# Tuning a three-helix minibinder against a Vibrio antirestriction protein

An aspartate closes the target's chain, placing an acidic side chain beside a helical surface of mixed hydrophobic and polar residues. The target is an antirestriction protein from Vibrio, possibly a single domain of it, and the binder has 67 residues.

Target sequence: MITASIVPVQERFSFYPSITPNYQYLEQAVYHFSDRFITDYSGGYWEFVTLDNGGKFAYPEMGESVAVNNAYNCASASLSKEAAGICIWLIMLSNCAISAYHHGNSAELESLSEHHVLLMDYAREHAEWESIALVID

Starting binder: FWRARKAIFALLKLKLLSKENAPIIEEIIKEVEKIGEEGDPSMEPPLDKFLRIVEAAVEEEREKKKQ

This is the structural model for those sequences.
Amino acid sequence: MITASIVPVQERFSFYPSITPNYQYLEQAVYHFSDRFITDYSGGYWEFVTLDNGGKFAYPEMGESVAVNNAYNCASASLSKEAAGICIWLIMLSNCAISAYHHGNSAELESLSEHHVLLMDYAREHAEWESIALVID
Amino acid sequence: FWRARKAIFALLKLKLLSKENAPIIEEIIKEVEKIGEEGDPSMEPPLDKFLRIVEAAVEEEREKKKQ
């Protein structure tokens, strides 16, 4: 079983940089996909989470019933804020990995791909997996 | 477009896991990119089937690496 832990305030500064030097792009992609996929998303605080398998994700501080819609595959689900965050991060990681590939950044491609694998392993164990899988498919 | 992008990422993962097949996988990525750019709706079902095959291959390679 993969265990999730909230990143303490003192360690938040290293959360994104630990993934890639190009971390500002990752953060912008998170906001972009949140705006497109999460109903009534208006920004706000994000909790940072580390997984004991080495994975990472974040979720927005919103209500526990978050409406998520993927217009690309026509999926809709009502998810916890944690599950919504998992969806956004899986979509962000894959999208940014493809971008890294096109820019010839093999180190970033490998890092983003590995982080996607690690988060997917956690997502498959999640109680809301069936809804997560539907949204990201 | 969406299916093509998912297939490209699955292929990228497979390329990282199967170095011996990396050149062939790279050529397949280029073909999938071309199909995605063309946007022909009739290609969506075959792309979806292909995506499932690649995803299964990625999981198989991951299981081998764990051993």
């Amino acid at each position: 079983m993969i265990t999730a832990s909230i990143v303490p305030v003192q360690e938040r500064f290293s959360f994104y940089p630990s993934i890639t030097p190009n971390y500002q792009y990752l953060e912008q992609a998170v906001y972009h996909f949140s705006d497109r996929f999460i109903t009534d998303y208006s920004g706000g605080y994000w909790e940072f989470v580390t997984l004991d398998n080495g994975g990472k994700f974040a979720y927005p501080e919103m209500g526990e019933s978050v409406a998520v819609n993927n217009a690309y595959n026509c999926a809709s689900a009502s998810l916890s804020k944690e599950a919504a965050g998992i969806c956004i991060w899986l979509i962000m990681l894959s999208n940014c990995a493809i971008s890294a590939y096109h820019h010839g950044n093999s180190a970033e491609l490998e890092s983003l791909s590995e982080h996607h694998v690690l988060l997917m392993d956690y997502a498959r164990e999640h109680a809301e997996w069936e809804s997560i899988a539907l949204v990201i498919d | 477009f969406w299916r093509a992008r998912k297939a490209i990422f699955a292929l990228l993962k497979l390329k990282l896991l199967s170095k011996e097949n990396a050149p062939i996988i790279e050529e397949i990525i280029k073909e999938v990119e071309k199909i995605g750019e063309e946007g022909d709706p009739s290609m969506e079902p075959p792309l979806d089937k292909f995506l499932r095959i690649v995803e299964a291959a990625v999981e198989e390679e991951r299981e081998k690496k764990k051993q």

All structures and binding effects here come from computation and still await testing at the bench.

The binder's first helix lays F9 and L12 against the target's surface around I98, while W2, R3 and K6 gather at the terminal aspartate, D137. Helix 2 reaches the target's Y101 and H102, and helix 3 supplies salt bridges. Each design is compared with the baseline, the best sequence up to that point.

## 1. K15M and E44M

With K15M and E44M, the design outperforms the starting binder in silico. In helix 1, K15 only grazes the target's Y101, whereas methionine rests against the ring, a natural partner for a flexible nonpolar chain. Position 44 makes no lasting target contact either way. The binder's K19 also gains a salt bridge to the target's E110, while its E26 loses a hydrogen bond to Y101. The credit cannot be divided, and both substitutions enter the baseline.

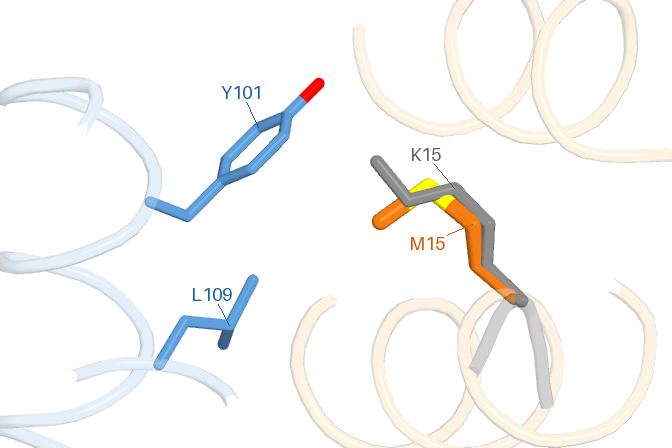
K15M beside target Y101 and L109, with the old side chain gray, the new one orange and target residues blue. Each close-up shows one of several predicted models, with close polar atoms joined by dashes; some don't hold up in repeat predictions, and the text doesn't count them.

## 2. K6T

Computed binding goes down with K6T. The binder's lysine hydrogen-bonds to the backbone of the target's I136 and lies along D137. Threonine loses that bond and hardly reaches D137, probably being too short, and it brings no positive charge to the acidic terminus.

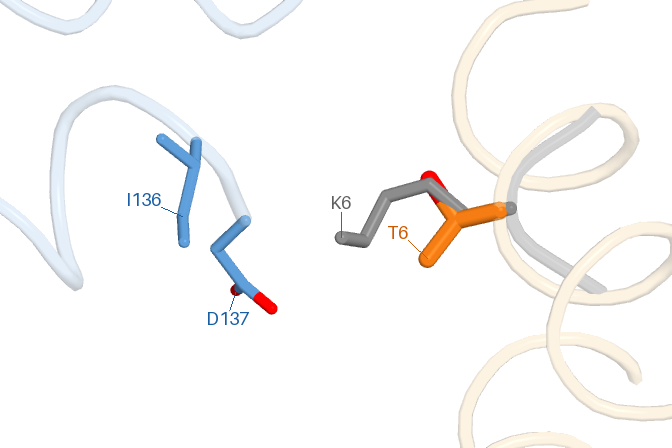
K6T with target I136 and D137.

## 3. I8K and L16W

Predicted affinity is lower for I8K with L16W. In helix 1, K8 keeps the contact with the target's I98 and adds a hydrogen bond to H102. W16 gives up the target's L109, retains E110 and spreads over S113, E114 and V117. The added contacts do not explain the decline; a charge beside I98 or the bulk of the indole might.

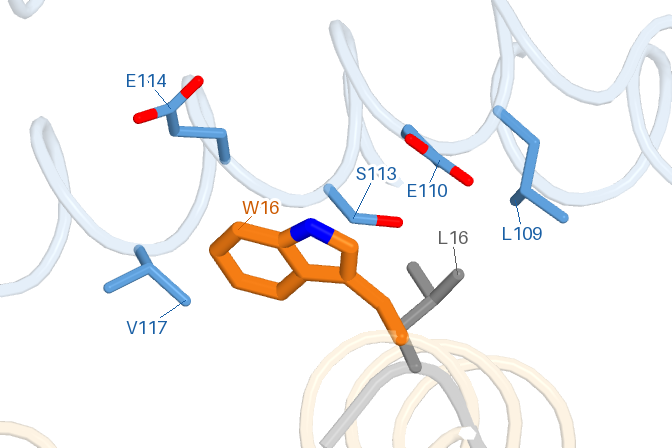
L16W among target L109, E110, S113, E114 and V117.

## 4. I8L and E33K

Together, I8L and E33K underperform in silico. Leucine meets the target's I98 much as isoleucine does. In helix 2, E33 hydrogen-bonds to the target's H102, while lysine merely leans on it. The lost bond is the likelier cause, though neither substitution is tried alone.

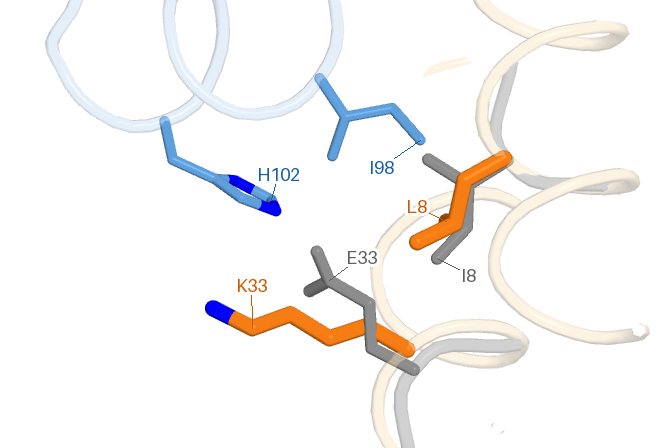
I8L and E33K with target I98 and H102.

## 5. R5D

The R5D design is predicted to bind more tightly and becomes the baseline. Arginine hydrogen-bonds to the target's N95 and touches I98; aspartate drops the bond and only skims I98. The binder's W2 gains contact with D137, but the contacts offer little explanation. An acid may suit the start of this helix, which is rich in basic residues.

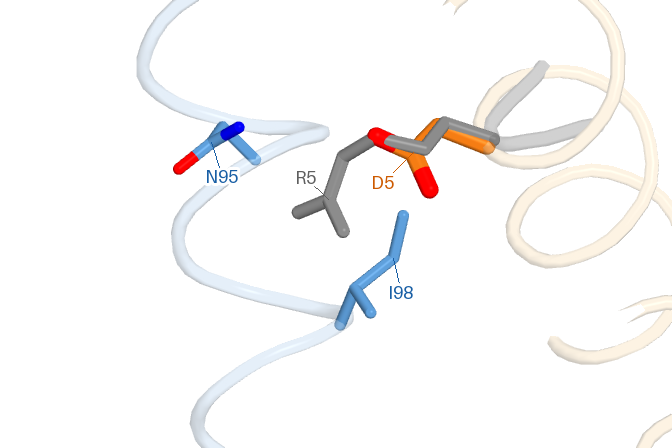
R5D near target N95 and I98.

## 6. D5N

D5N lowers predicted affinity, so aspartate stays. Asparagine actually makes fuller contact with the target's I98. Since the two side chains are nearly the same size, the comparison suggests that the negative charge matters more here than touching I98.

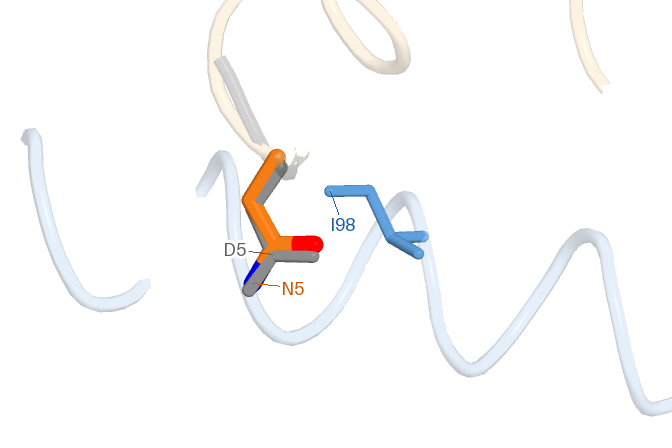
D5N beside target I98.

## 7. F9L and K13S

Computed binding falls steeply with F9L and K13S. The binder's F9 fills a patch lined by the target's S94, A97, I98, S113 and H116, and leucine reaches only S94 and H116. One turn along, K13 brushes the target's H116 and V117, and serine loses even that. An underfilled patch seems the main cost, although K13S may contribute.

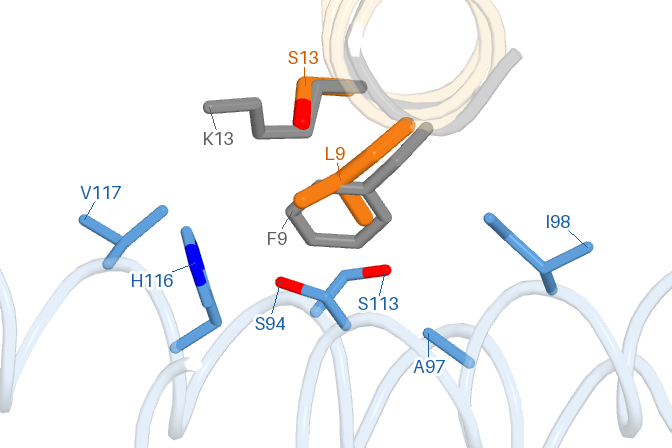
F9L and K13S against target S94, A97, I98, S113, H116 and V117.

## 8. R62V

R62V leaves predicted affinity about the same, and the baseline stands. In helix 3, R62 forms a salt bridge with the target's D121 but also sits near the like-charged R124. Valine gives up both for contact with the target's V117, and the binder's K66 takes over the bridge. These effects plausibly cancel.

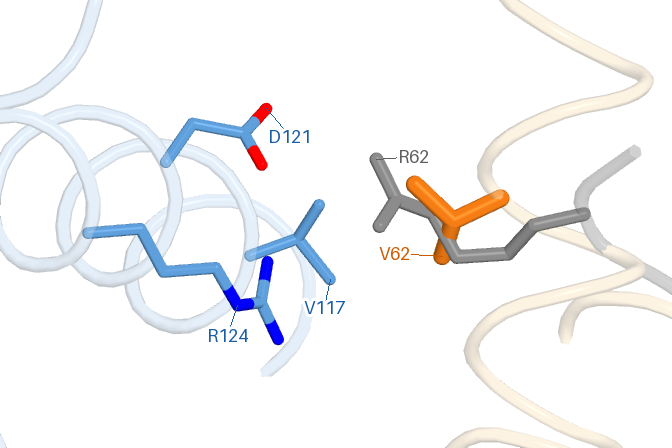
R62V with target V117, D121 and R124.

## 9. K6Y

K6Y underperforms by a wide margin in silico. Tyrosine touches the target's I136 and D137 and hydrogen-bonds to the backbone of each, seemingly more than lysine offers. Yet the binder's W2 loses contact with the target's N70, and its R3 no longer lies against D137. Threonine and tyrosine both remove the positive charge, which may be their shared fault; the ring may also crowd its neighbors.

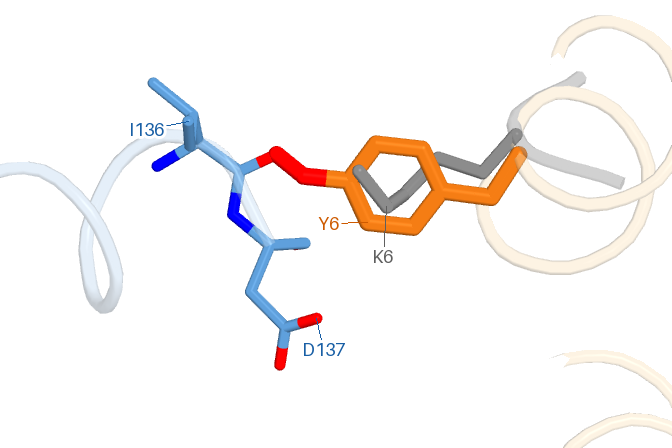
K6Y at target I136 and D137.

## 10. R62Y

Computed binding holds roughly level with R62Y, which is not adopted. Tyrosine replaces the salt bridge to the target's D121 with a hydrogen bond and rests on V117. With arginine, valine and tyrosine faring alike, this position appears tolerant.

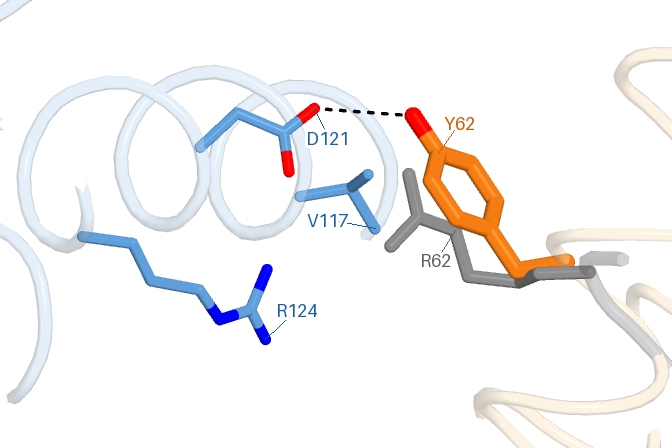
R62Y with target V117, D121 and R124.

## 11. R3Q and F9M

R3Q with F9M performs about as well as the baseline in silico and is not carried forward. Glutamine loses R3's salt bridge to the target's D137. Methionine covers most of the F9 patch, missing I98, and the binder's K13 settles onto the target's H116 and V117. Both substitutions seem tolerable, though one could be offsetting the other.

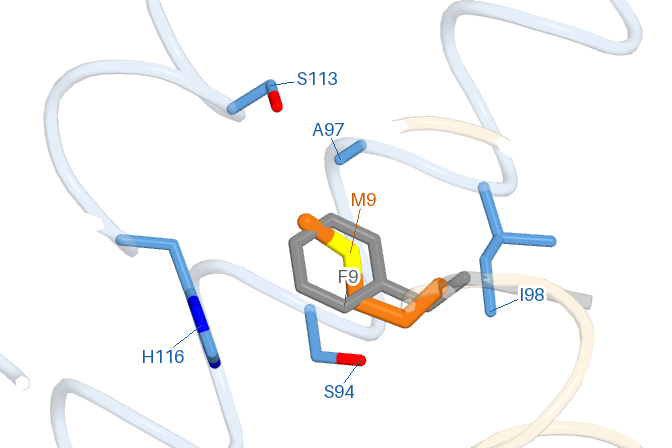
F9M among target S94, A97, I98, S113 and H116.

## 12. F9W and E26R

Predicted affinity is far lower with F9W and E26R, and the binder cannot be placed reliably on the target, so its new contacts are unknown. Tryptophan may be too large for the F9 patch. Arginine also reverses the charge of helix 2's E26, which contacts the target's Y101 in the baseline, so either substitution could be responsible.

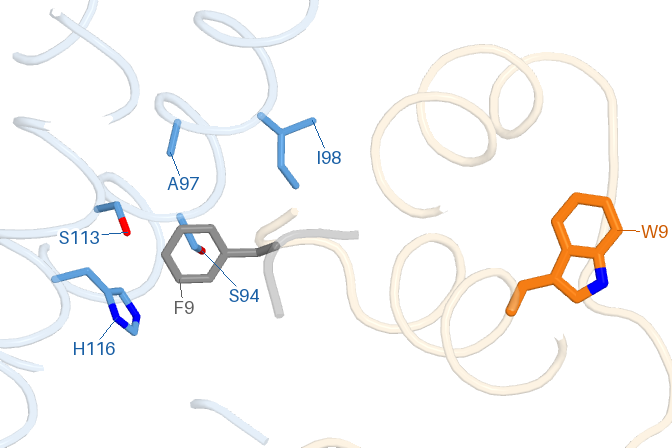
F9W with target S94, A97, I98, S113 and H116, the variant laid onto the earlier design's pose.

## 13. K13L

With K13L, computed binding goes up, and leucine joins the baseline. Where lysine makes only glancing contact with the target's H116 and V117, leucine sits against S113 and V117. It probably extends the hydrophobic face of helix 1 over the valine, a surface poorly suited to a charged tip.

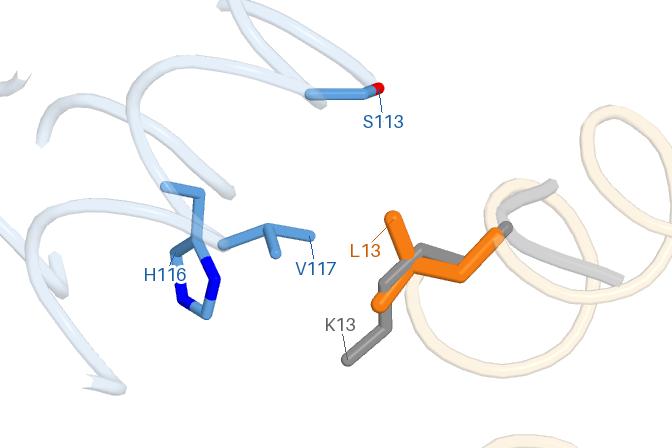
K13L beside target S113, H116 and V117.

## 14. E38S

Predicted affinity is essentially unchanged by E38S, so glutamate remains. Neither side chain holds a contact with the target from this helix 2 position, which fits the lack of effect.

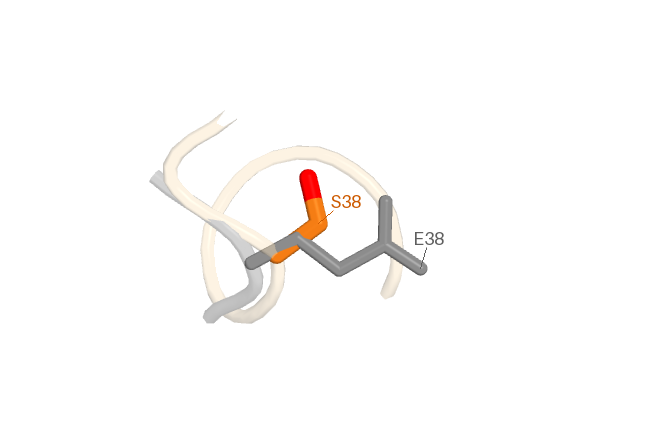
E38S, with no target residue close enough to draw.

## 15. R52E

R52E is predicted to bind much more weakly. From helix 3, arginine forms a salt bridge with the target's D137, while glutamate finds no partner. The bridges from binder R3 to target D137 and from binder E59 to target R124 vanish too. Repulsion from the acidic terminus likely unsettles this whole side of the interface.

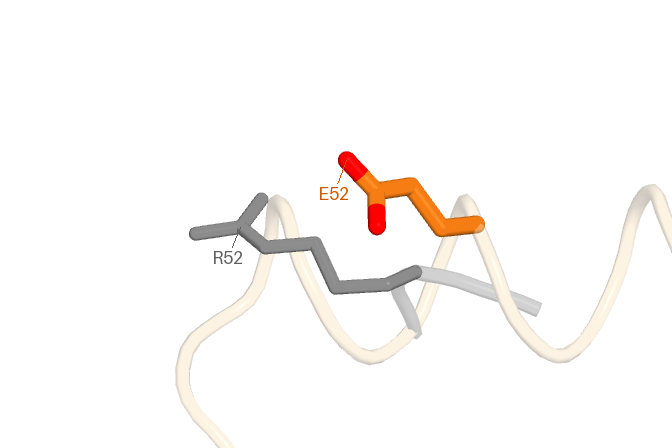
R52E, with the old binder laid onto the new pose and no target residue close enough to draw.

## 16. F9R

F9R sends computed binding sharply down and leaves no trustworthy model of the complex. Here the position changes alone. Arginine would presumably have to bury its charge against the target's A97 and I98, where phenylalanine offers a nonpolar ring.

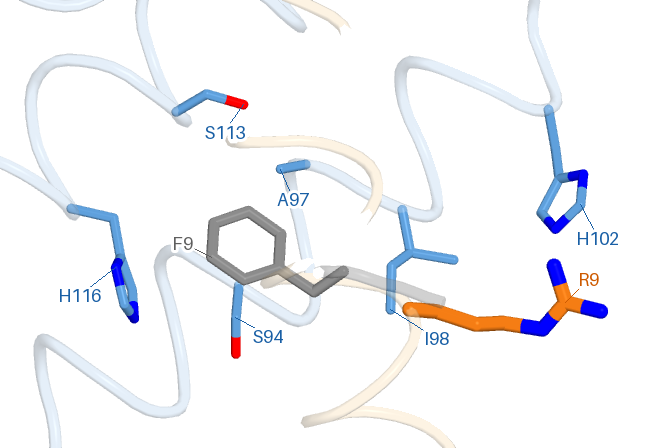
F9R with target S94, A97, I98, H102, S113 and H116, the variant laid onto the earlier design's pose.

## What the target wants from a binder

The best design is design 13, carrying R5D, K13L, K15M and E44M. It far outperforms the starting binder in silico, and its interface is modelled with confidence.

Final binder: FWRADKAIFALLLLMLLSKENAPIIEEIIKEVEKIGEEGDPSMMPPLDKFLRIVEAAVEEEREKKKQ

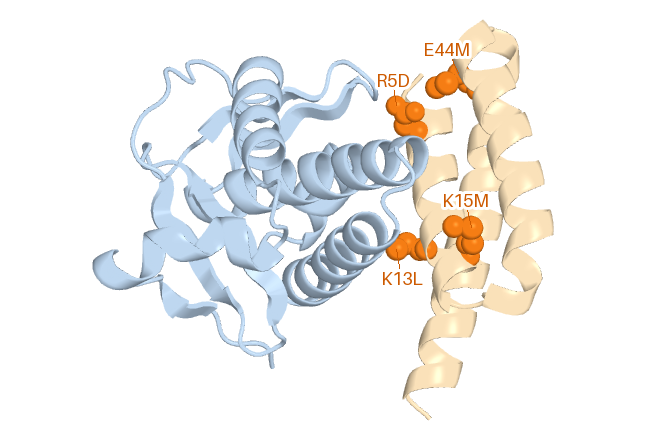
The final complex, with the target pale blue, the binder pale orange and side chains that differ from the start as orange spheres.

The predictions favor a hydrophobic face on helix 1, centered on binder position 9. Phenylalanine suits the patch between the target's I98 and H116, and methionine appears acceptable. Arginine is strongly disfavored, as are the designs containing leucine or tryptophan there, though each has a second substitution. The binder's I8, L12, L13, M15 and L16 continue this face across the target's I98, Y101, L109, E110 and V117, with the clearest evidence for leucine at 13.

At the target's I136 and D137, the predictions favor long, positive side chains at binder positions 6 and 52, with W2 alongside; R3 seems more dispensable. Avoid threonine or tyrosine at 6 and an acid at 52. Binder position 5 prefers aspartate despite its scant contact, and E33 is probably worth keeping for the target's H102. Binder positions 38 and 62 leave room for variation. Extra contacts alone are a poor guide, since several designs gain them while predicted affinity falls.